# Side-chain swaps at a minibinder interface

The target was an archaeal SMODS-associated and fused to various effectors domain-containing protein, possibly a single domain of it.

Target sequence: MAKIIVIEIGKSVVGAVIKHLGRPYAVVSYPREVHINEFKKIVKEAYQKINDALSSNEYSSEGNSSDSDNEVWLILSGPLALIFQLGQVVGEMDNVKILQYYNGEYHIVPSISKDELSK

Starting binder sequence: MSKFDKLYAAVGDPIAEIEEEVSDSYEERKKSIKVIVEKGQELGFSRSEIYKFHHELYGLGESHAALDKLVDKLMQ

Folding the sequences together gives this model.
Amino acid sequence: MAKIIVIEIGKSVVGAVIKHLGRPYAVVSYPREVHINEFKKIVKEAYQKINDALSSNEYSSEGNSSDSDNEVWLILSGPLALIFQLGQVVGEMDNVKILQYYNGEYHIVPSISKDELSK
Amino acid sequence: MSKFDKLYAAVGDPIAEIEEEVSDSYEERKKSIKVIVEKGQELGFSRSEIYKFHHELYGLGESHAALDKLVDKLMQ
Repeated sequence: MAKIIVIEIGKSVVGAVIKHLGRPYAVVSYPREVHINEFKKIVKEAYQKINDALSSNEYSSEGNSSDSDNEVWLILSGPLALIFQLGQVVGEMDNVKILQYYNGEYHIVPSISKDELSK
Repeated sequence: MSKFDKLYAAVGDPIAEIEEEVSDSYEERKKSIKVIVEKGQELGFSRSEIYKFHHELYGLGESHAALDKLVDKLMQ
């Protein structure tokens, strides 16, 4: 199964994650408003969790196919600027998917390739 | 398989309900901690195991001495 990482600033979503998806691999949780001066620290912390999850695949295969067992699924809740900043540093990491809660379930947000952006 | 699998299963729905019903994030967290303690005790987990679960569930992003004290108080 994919490694689920929950980033939640302010209101929590981890209960919904457990209910619908199961046990997360890691959680970064701040049950309060965070000041803009804290954004760099929190984004770095989240980035480290993502890298830990990607590197914890102890049995990397020689194949290049993406496998759900090697995926990281990100669930993000917090200030839009913080979440966008995290997106800027994550960039186009392979095996990282974003999930969106919609109609009582989580959905993988489709990836956008550079080829699609150049059309 | 984690020893906490049953506890994860027990807390998911009630915590999700709290997340939808409580607007204040700190009050939300306090109510969720009460669920964790209640379900952990019902399932026979020790004080140290409930502390560990609390930190595992909410991660290491921020240490909250007041929230740890709440866990301790509820288990007393």

All structures and binding effects described here were computed rather than measured, and may be mistaken.

## Binder helix 3 and its neighbours

Following Y8H and L57K, the complex showed greatly impaired predicted binding. In the parent, Y8 of binder helix 1 lay against target I18 and R23, and L57 of helix 3 against target V14. The candidate could not be placed reliably. A charged lysine beside nonpolar V14 was a plausible cause, although the smaller, more polar ring at position 8 may have contributed.

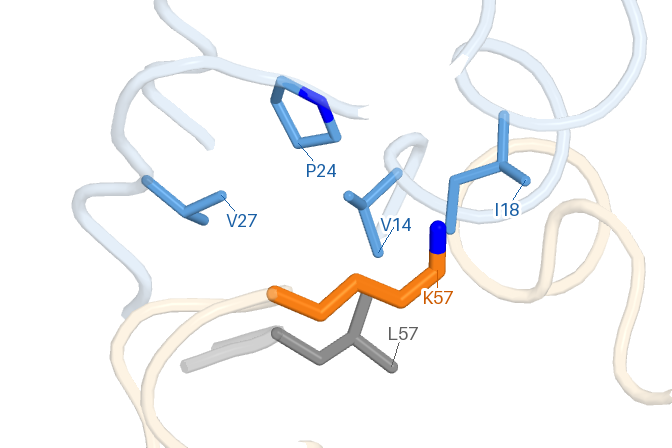
L57K laid onto the parent's pose, with the old side chain in gray, the new one in orange, and target V14, I18, P24 and V27 in blue. Only one of the repeated predictions is pictured each time, with dashes for its possible hydrogen bonds; some don't hold up in repeat predictions, and the text doesn't count them.

With E28Y, L57D and E62Y, the binder was predicted to bind far less readily. Binder E28 in helix 2 had formed a salt bridge with target K11, and loop residue E62 another with target R32. The swaps removed both charges and put a carboxylate in place of the leucine facing target V14. No dependable pose emerged, and the effects could not be separated.

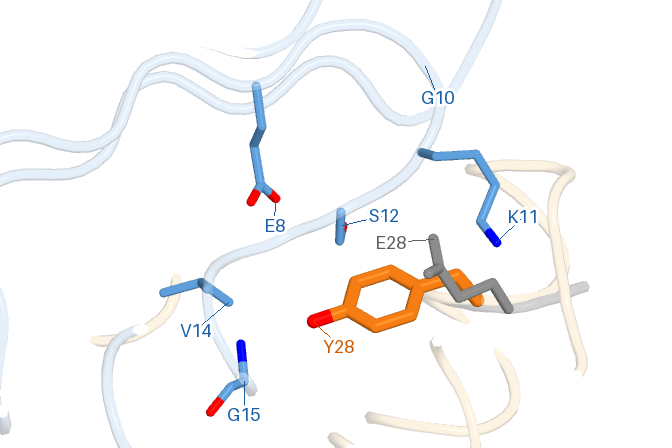
E28Y laid onto the parent's pose, near target G10, K11 and S12.

Introducing S23V and E56W sharply lowered the predicted affinity. In binder helix 3, tryptophan rested against target R23 but could not keep the salt bridge made by E56. Binder loop residue 23 lost its glancing contact with target K11. The hydrogen bond from binder S2 to target R23 and the packing of binder E28 on target K11 also disappeared, suggesting a disturbance around both basic residues.

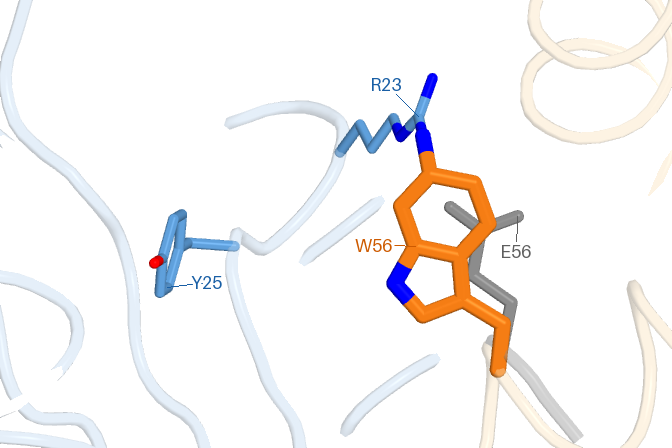
E56W beside target R23 and Y25.

Following A16L, R29Y and L67Q, modelled binding was severely impaired, with no reliable pose. Binder R29 in helix 2 had paired with target E8 and hydrogen-bonded to target S12 and S29, a network that tyrosine was unlikely to reproduce. Binder A16 in helix 1 had sat against target G15, where leucine may have been too bulky, while L67 in helix 4 had only grazed target P31.

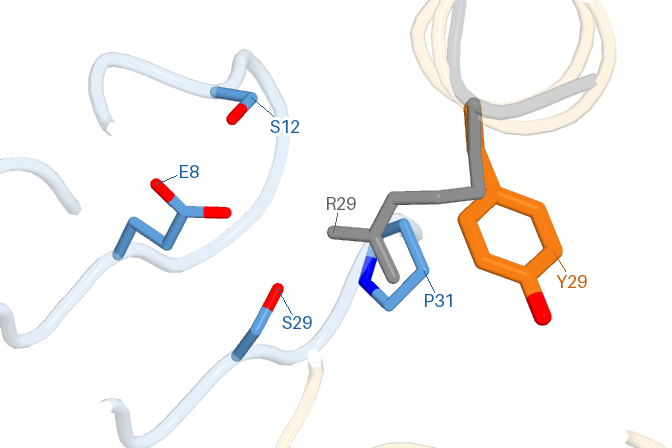
R29Y among target E8, S12, S29 and P31.

Carrying Y26A and L57A, the binder was expected to engage the target much less readily. Binder Y26 in helix 2 had made only marginal contact with target P31, whereas L57 had leaned on target V14. The bound arrangement became uncertain. Shortening both side chains may have cost hydrophobic packing at the interface or within the binder.

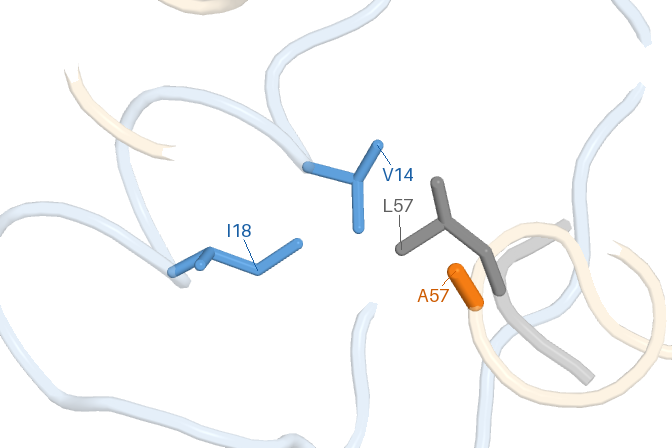
L57A opposite target V14 and I18.

Introducing D13E and L57V raised the predicted affinity. In helix 1, binder E13 lay against target K19 as aspartate had. V57 kept the contact with target V14 and added target I18, while binder A16 shifted from target G15 to target A16. A compact, branched hydrophobe appeared to suit this nonpolar helical surface, although neither swap was tested alone. This candidate became the parent.

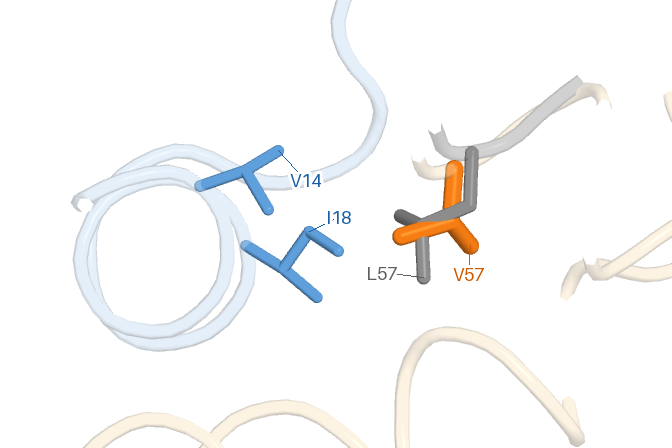
L57V opposite target V14 and I18.

## Binder helix 2 and the loop after helix 3

With I15M, S25P and L60N, the binder was predicted to bind more readily. In helix 2, P25 gave up serine's hydrogen bond to the target G10 backbone but packed against target K11 as well as G10 and P31. Proline often fits near the start of a helix and may have stiffened this one. Binder M15 stayed against target G15, and loop residue N60 newly brushed target V27 and E45.

Elsewhere, binder Y58 gained packing on target S29 and binder E62 a backbone hydrogen bond with it, while binder E19 lost its bond to the target V14 backbone. No single swap could be credited, and all three passed into the new parent.

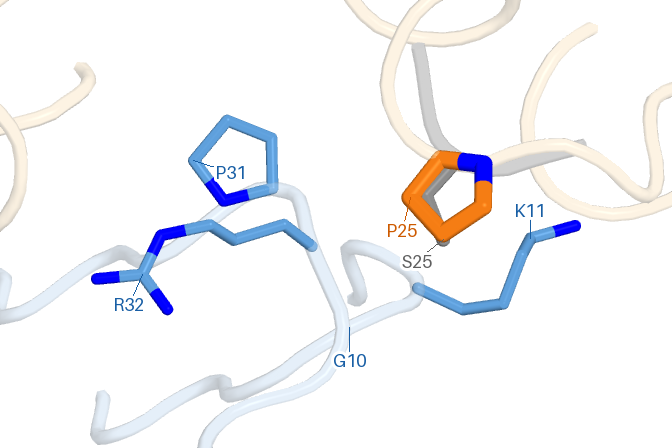
S25P beside target G10, K11, P31 and R32.

Following G12V and G61H, the complex showed impaired predicted binding. In helix 1, binder V12 made fuller contact with target I18 and K19. In the loop, H61 met target V28 and Y30 and bonded to the target S29 backbone, but glycine's backbone bond to target Y30 was lost. Binder E62 also lost its backbone bond with target S29, and binder V57 and A16 their packing on target V14 and A16, respectively. The added bulk may have displaced a close fit.

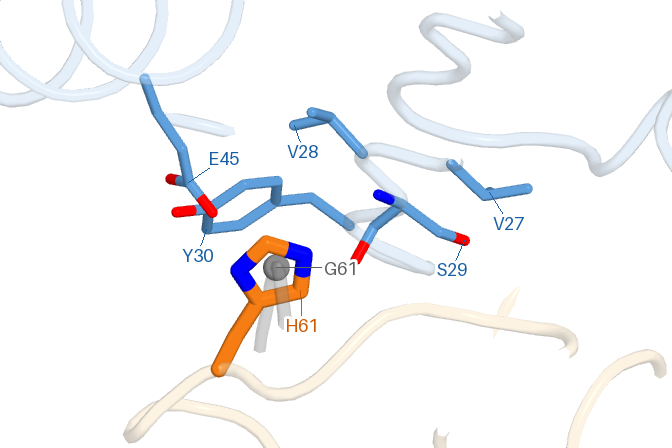
G61H near target V28, S29 and Y30.

Bearing S2D and Y58F, the binder was expected to bind about as before, and the parent was retained. Near the binder's N terminus, a hydrogen bond to target R23 became a salt bridge. In helix 3, F58 stayed on target V14 but left target S29. Either both changes mattered little or their effects cancelled.

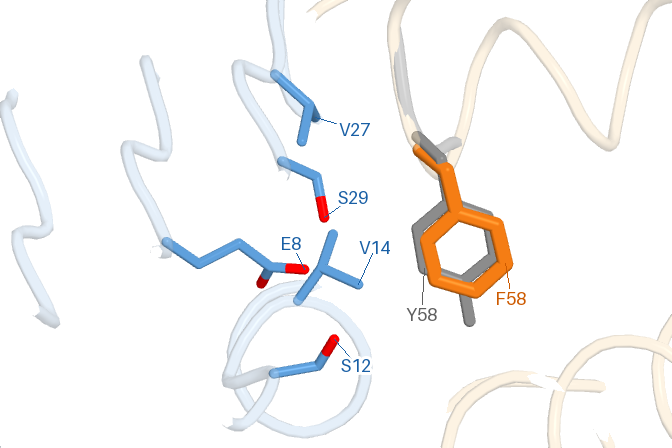
Y58F near target V14, V27 and S29.

Introducing R29H and S63H lowered the predicted affinity. Binder H29 lay against target S12 and P31 but, being shorter and mostly uncharged, lacked arginine's salt bridge to target E8 and hydrogen bond to target S29. Binder loop residue 63 newly reached target Y30 and the S29 backbone, yet its neighbours G61 and E62 lost their backbone bonds to that strand. The new contacts apparently did not compensate.

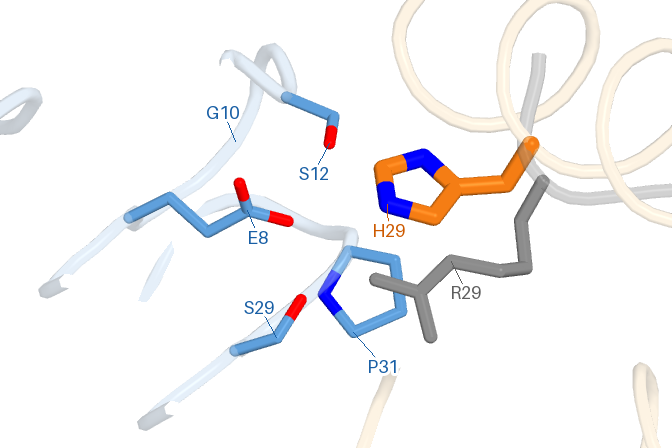
R29H among target E8, S12, S29 and P31.

Following K34R and S48A, modelled binding was essentially unchanged, and neither swap was kept. These positions, in binder helices 2 and 3, had no persistent target contact before or after. Binder E62 lost its backbone bond with target S29, suggesting that this bond alone was dispensable.

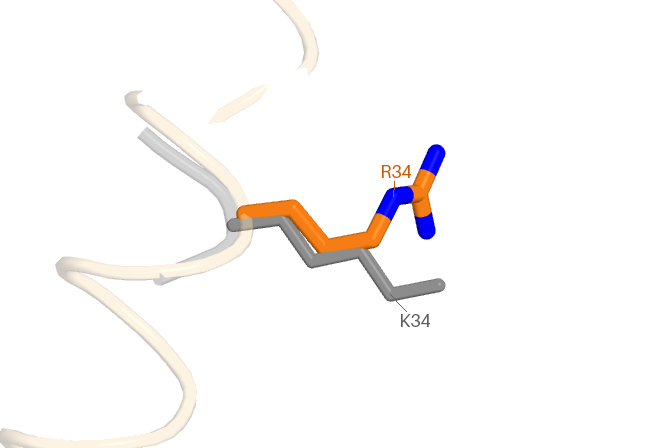
K34R, with no target residue near enough to be drawn.

With E28M and R29H in helix 2, the binder was predicted to bind less readily. M28 still lay against target K11 and S12, without glutamate's salt bridge or hydrogen bond. H29 again lacked the polar links to target E8 and S29, and binder G61 and E62 again lost their backbone bonds. Because binder S63 was intact this time, suspicion fell on R29H.

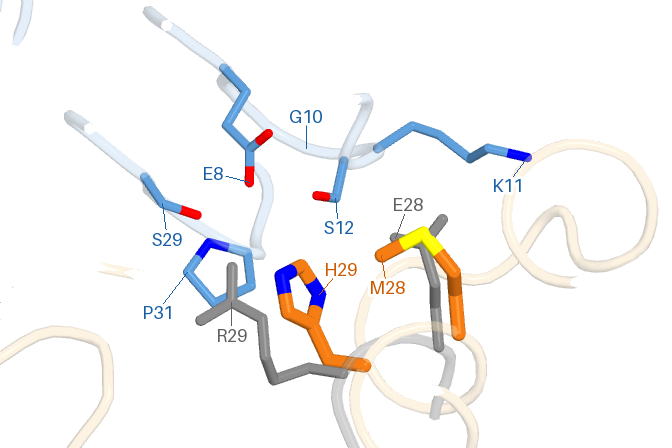
E28M and R29H near target E8, K11, S12, S29 and P31.

## Binder helix 1 and the target's loops

Introducing Y8R and E56Y greatly lowered the predicted affinity and left no trustworthy pose. Binder Y8 had covered target I18 and R23, whereas E56 only skimmed target R23 and V27 in this parent. Adding a positive charge and removing a negative one near the target's arginine may have caused repulsion, on top of the lost aromatic packing.

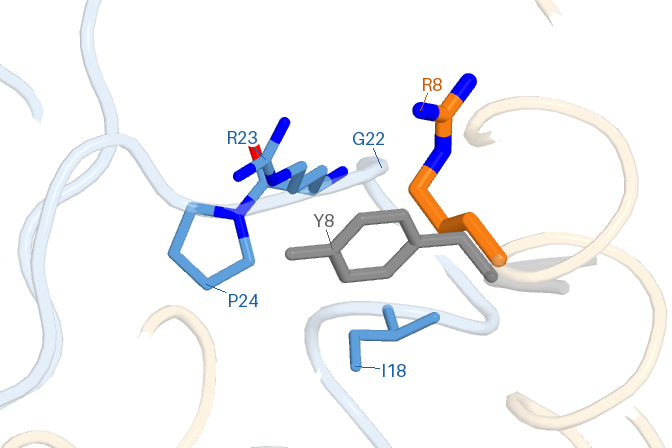
Y8R beside target I18, G22, R23 and P24.

Following E19Y and H64F, the complex showed severely impaired predicted binding. Binder E19 in helix 1 had hydrogen-bonded to the backbone of target G15 and A16, at the start of a helix, where exposed amides favor a carboxylate. Tyrosine kept the backbone bond to target K11 but lost this cap, a likely reason for the decline. Binder E28 also lost its salt bridge, and binder Y58 its contact with target V14. The loop swap H64F removed only a faint contact with target P31, but could not be excluded as a cause.

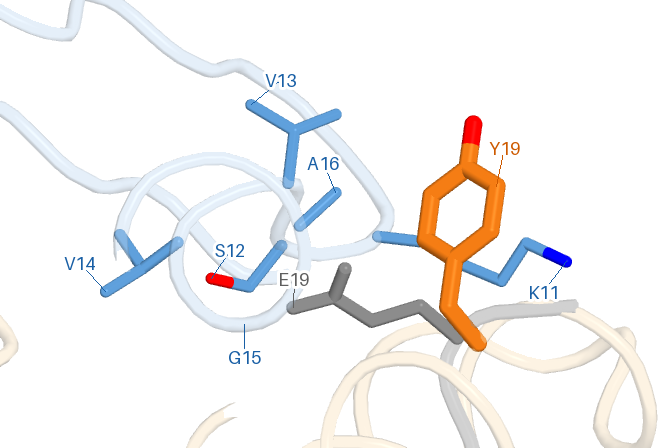
E19Y alongside target K11 through A16.

Carrying E28I and E56Q, the binder was expected to bind much as before, so the parent stood. Binder I28 retained only packing on target K11, and Q56 lightly touched target R23. The salt bridge to target K11 was gone, as were binder V22's backbone bond to that lysine and binder R29's salt bridge to target E8. The contacts did not explain why these losses were tolerated.

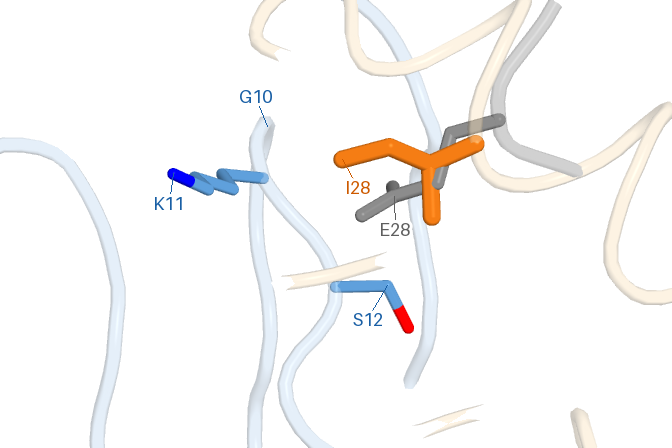
E28I beside target G10, K11 and S12.

## Binder position 29 and the target's strands

Introducing R29H, G59P and S63H lowered the computed affinity. Binder H29 hydrogen-bonded to target S12 in place of arginine's links to target E8 and S29. In the binder loop, P59 settled against target V27 and S29, and H63 grazed target P31. Binder P25 and E28 meanwhile lost packing and a salt bridge, respectively, with target K11, and binder Y58 left target S29. The extra loop packing seemed insufficient to offset these changes.

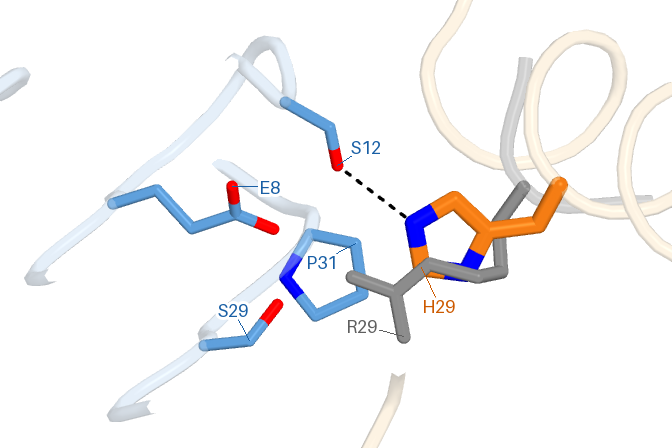
R29H near target E8, S12, S29 and P31.

Following R29H, H55D and S63H, predicted binding was impaired. Binder H29 kept only its packing on target P31, which H63 now also touched and P25 no longer did. Position 55 in binder helix 3 made no lasting target contact in either form. Binder G61 and E62 lost their backbone bonds, consistent with a looser hold on the target strand.

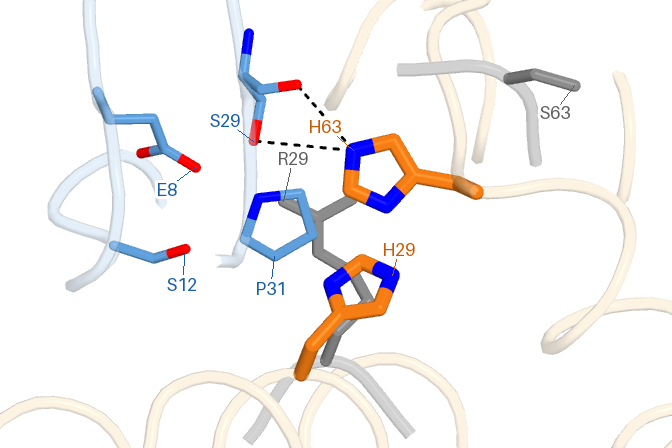
R29H and S63H with target E8, S12, S29 and P31.

With S23D, R29D and E56M, the binder was predicted to bind far less readily. Binder D29 hydrogen-bonded to target S12 and touched P31, but its reversed charge probably repelled target E8. Binder D23 and M56 stayed at the fringes of target K11 and R23, respectively. Binder H64 gained contacts with target S29 and P31, while binder S2 and G61 lost their hydrogen bonds to the target.

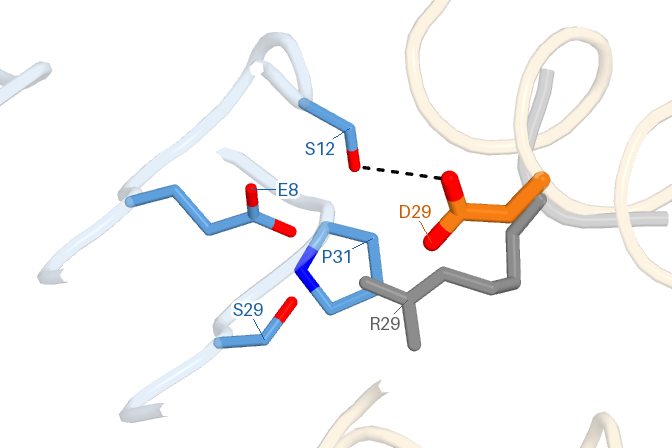
R29D among target E8, S12, S29 and P31.

## The interface as a whole

The best design carried D13E, I15M, S25P, L57V and L60N. It was predicted to bind far better than the starting binder, with a confidently modelled interface.

Final binder sequence: MSKFDKLYAAVGEPMAEIEEEVSDPYEERKKSIKVIVEKGQELGFSRSEIYKFHHEVYGNGESHAALDKLVDKLMQ

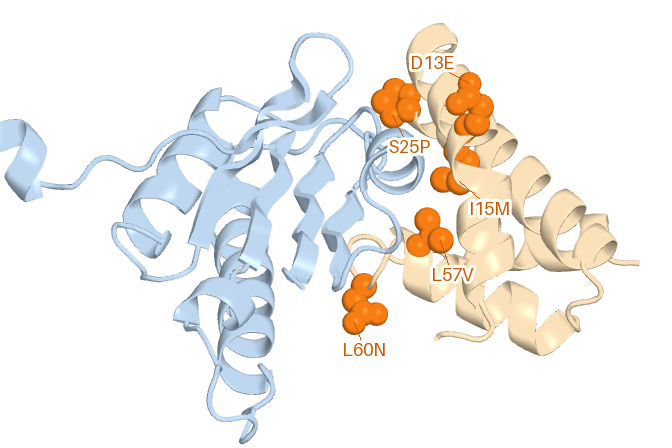
The final complex, with the target in pale blue, the binder in pale orange, and side chains that differ from the start as orange spheres.

The predictions favored a binder with glutamate at position 19 to cap the target helix at G15 and A16, and arginine at 29 to reach target E8, S29 and P31. They also favored a branched hydrophobe at 57 against target V14, flanked by tyrosine or phenylalanine at 58, and tyrosine at 8 over target I18 and R23. Proline at 25 fitted against the target's loops, while binder G61 and E62 held the target stretch from S29 to R32. The charge at binder position 28 appeared less important.

Every candidate combined swaps, so these assignments remained inferences. Within that limit, the predictions argued against replacing binder Y8, E19 or R29, placing a charge or alanine at 57, putting a large nonpolar or aromatic side chain at 56, and enlarging both glycines at 12 and 61.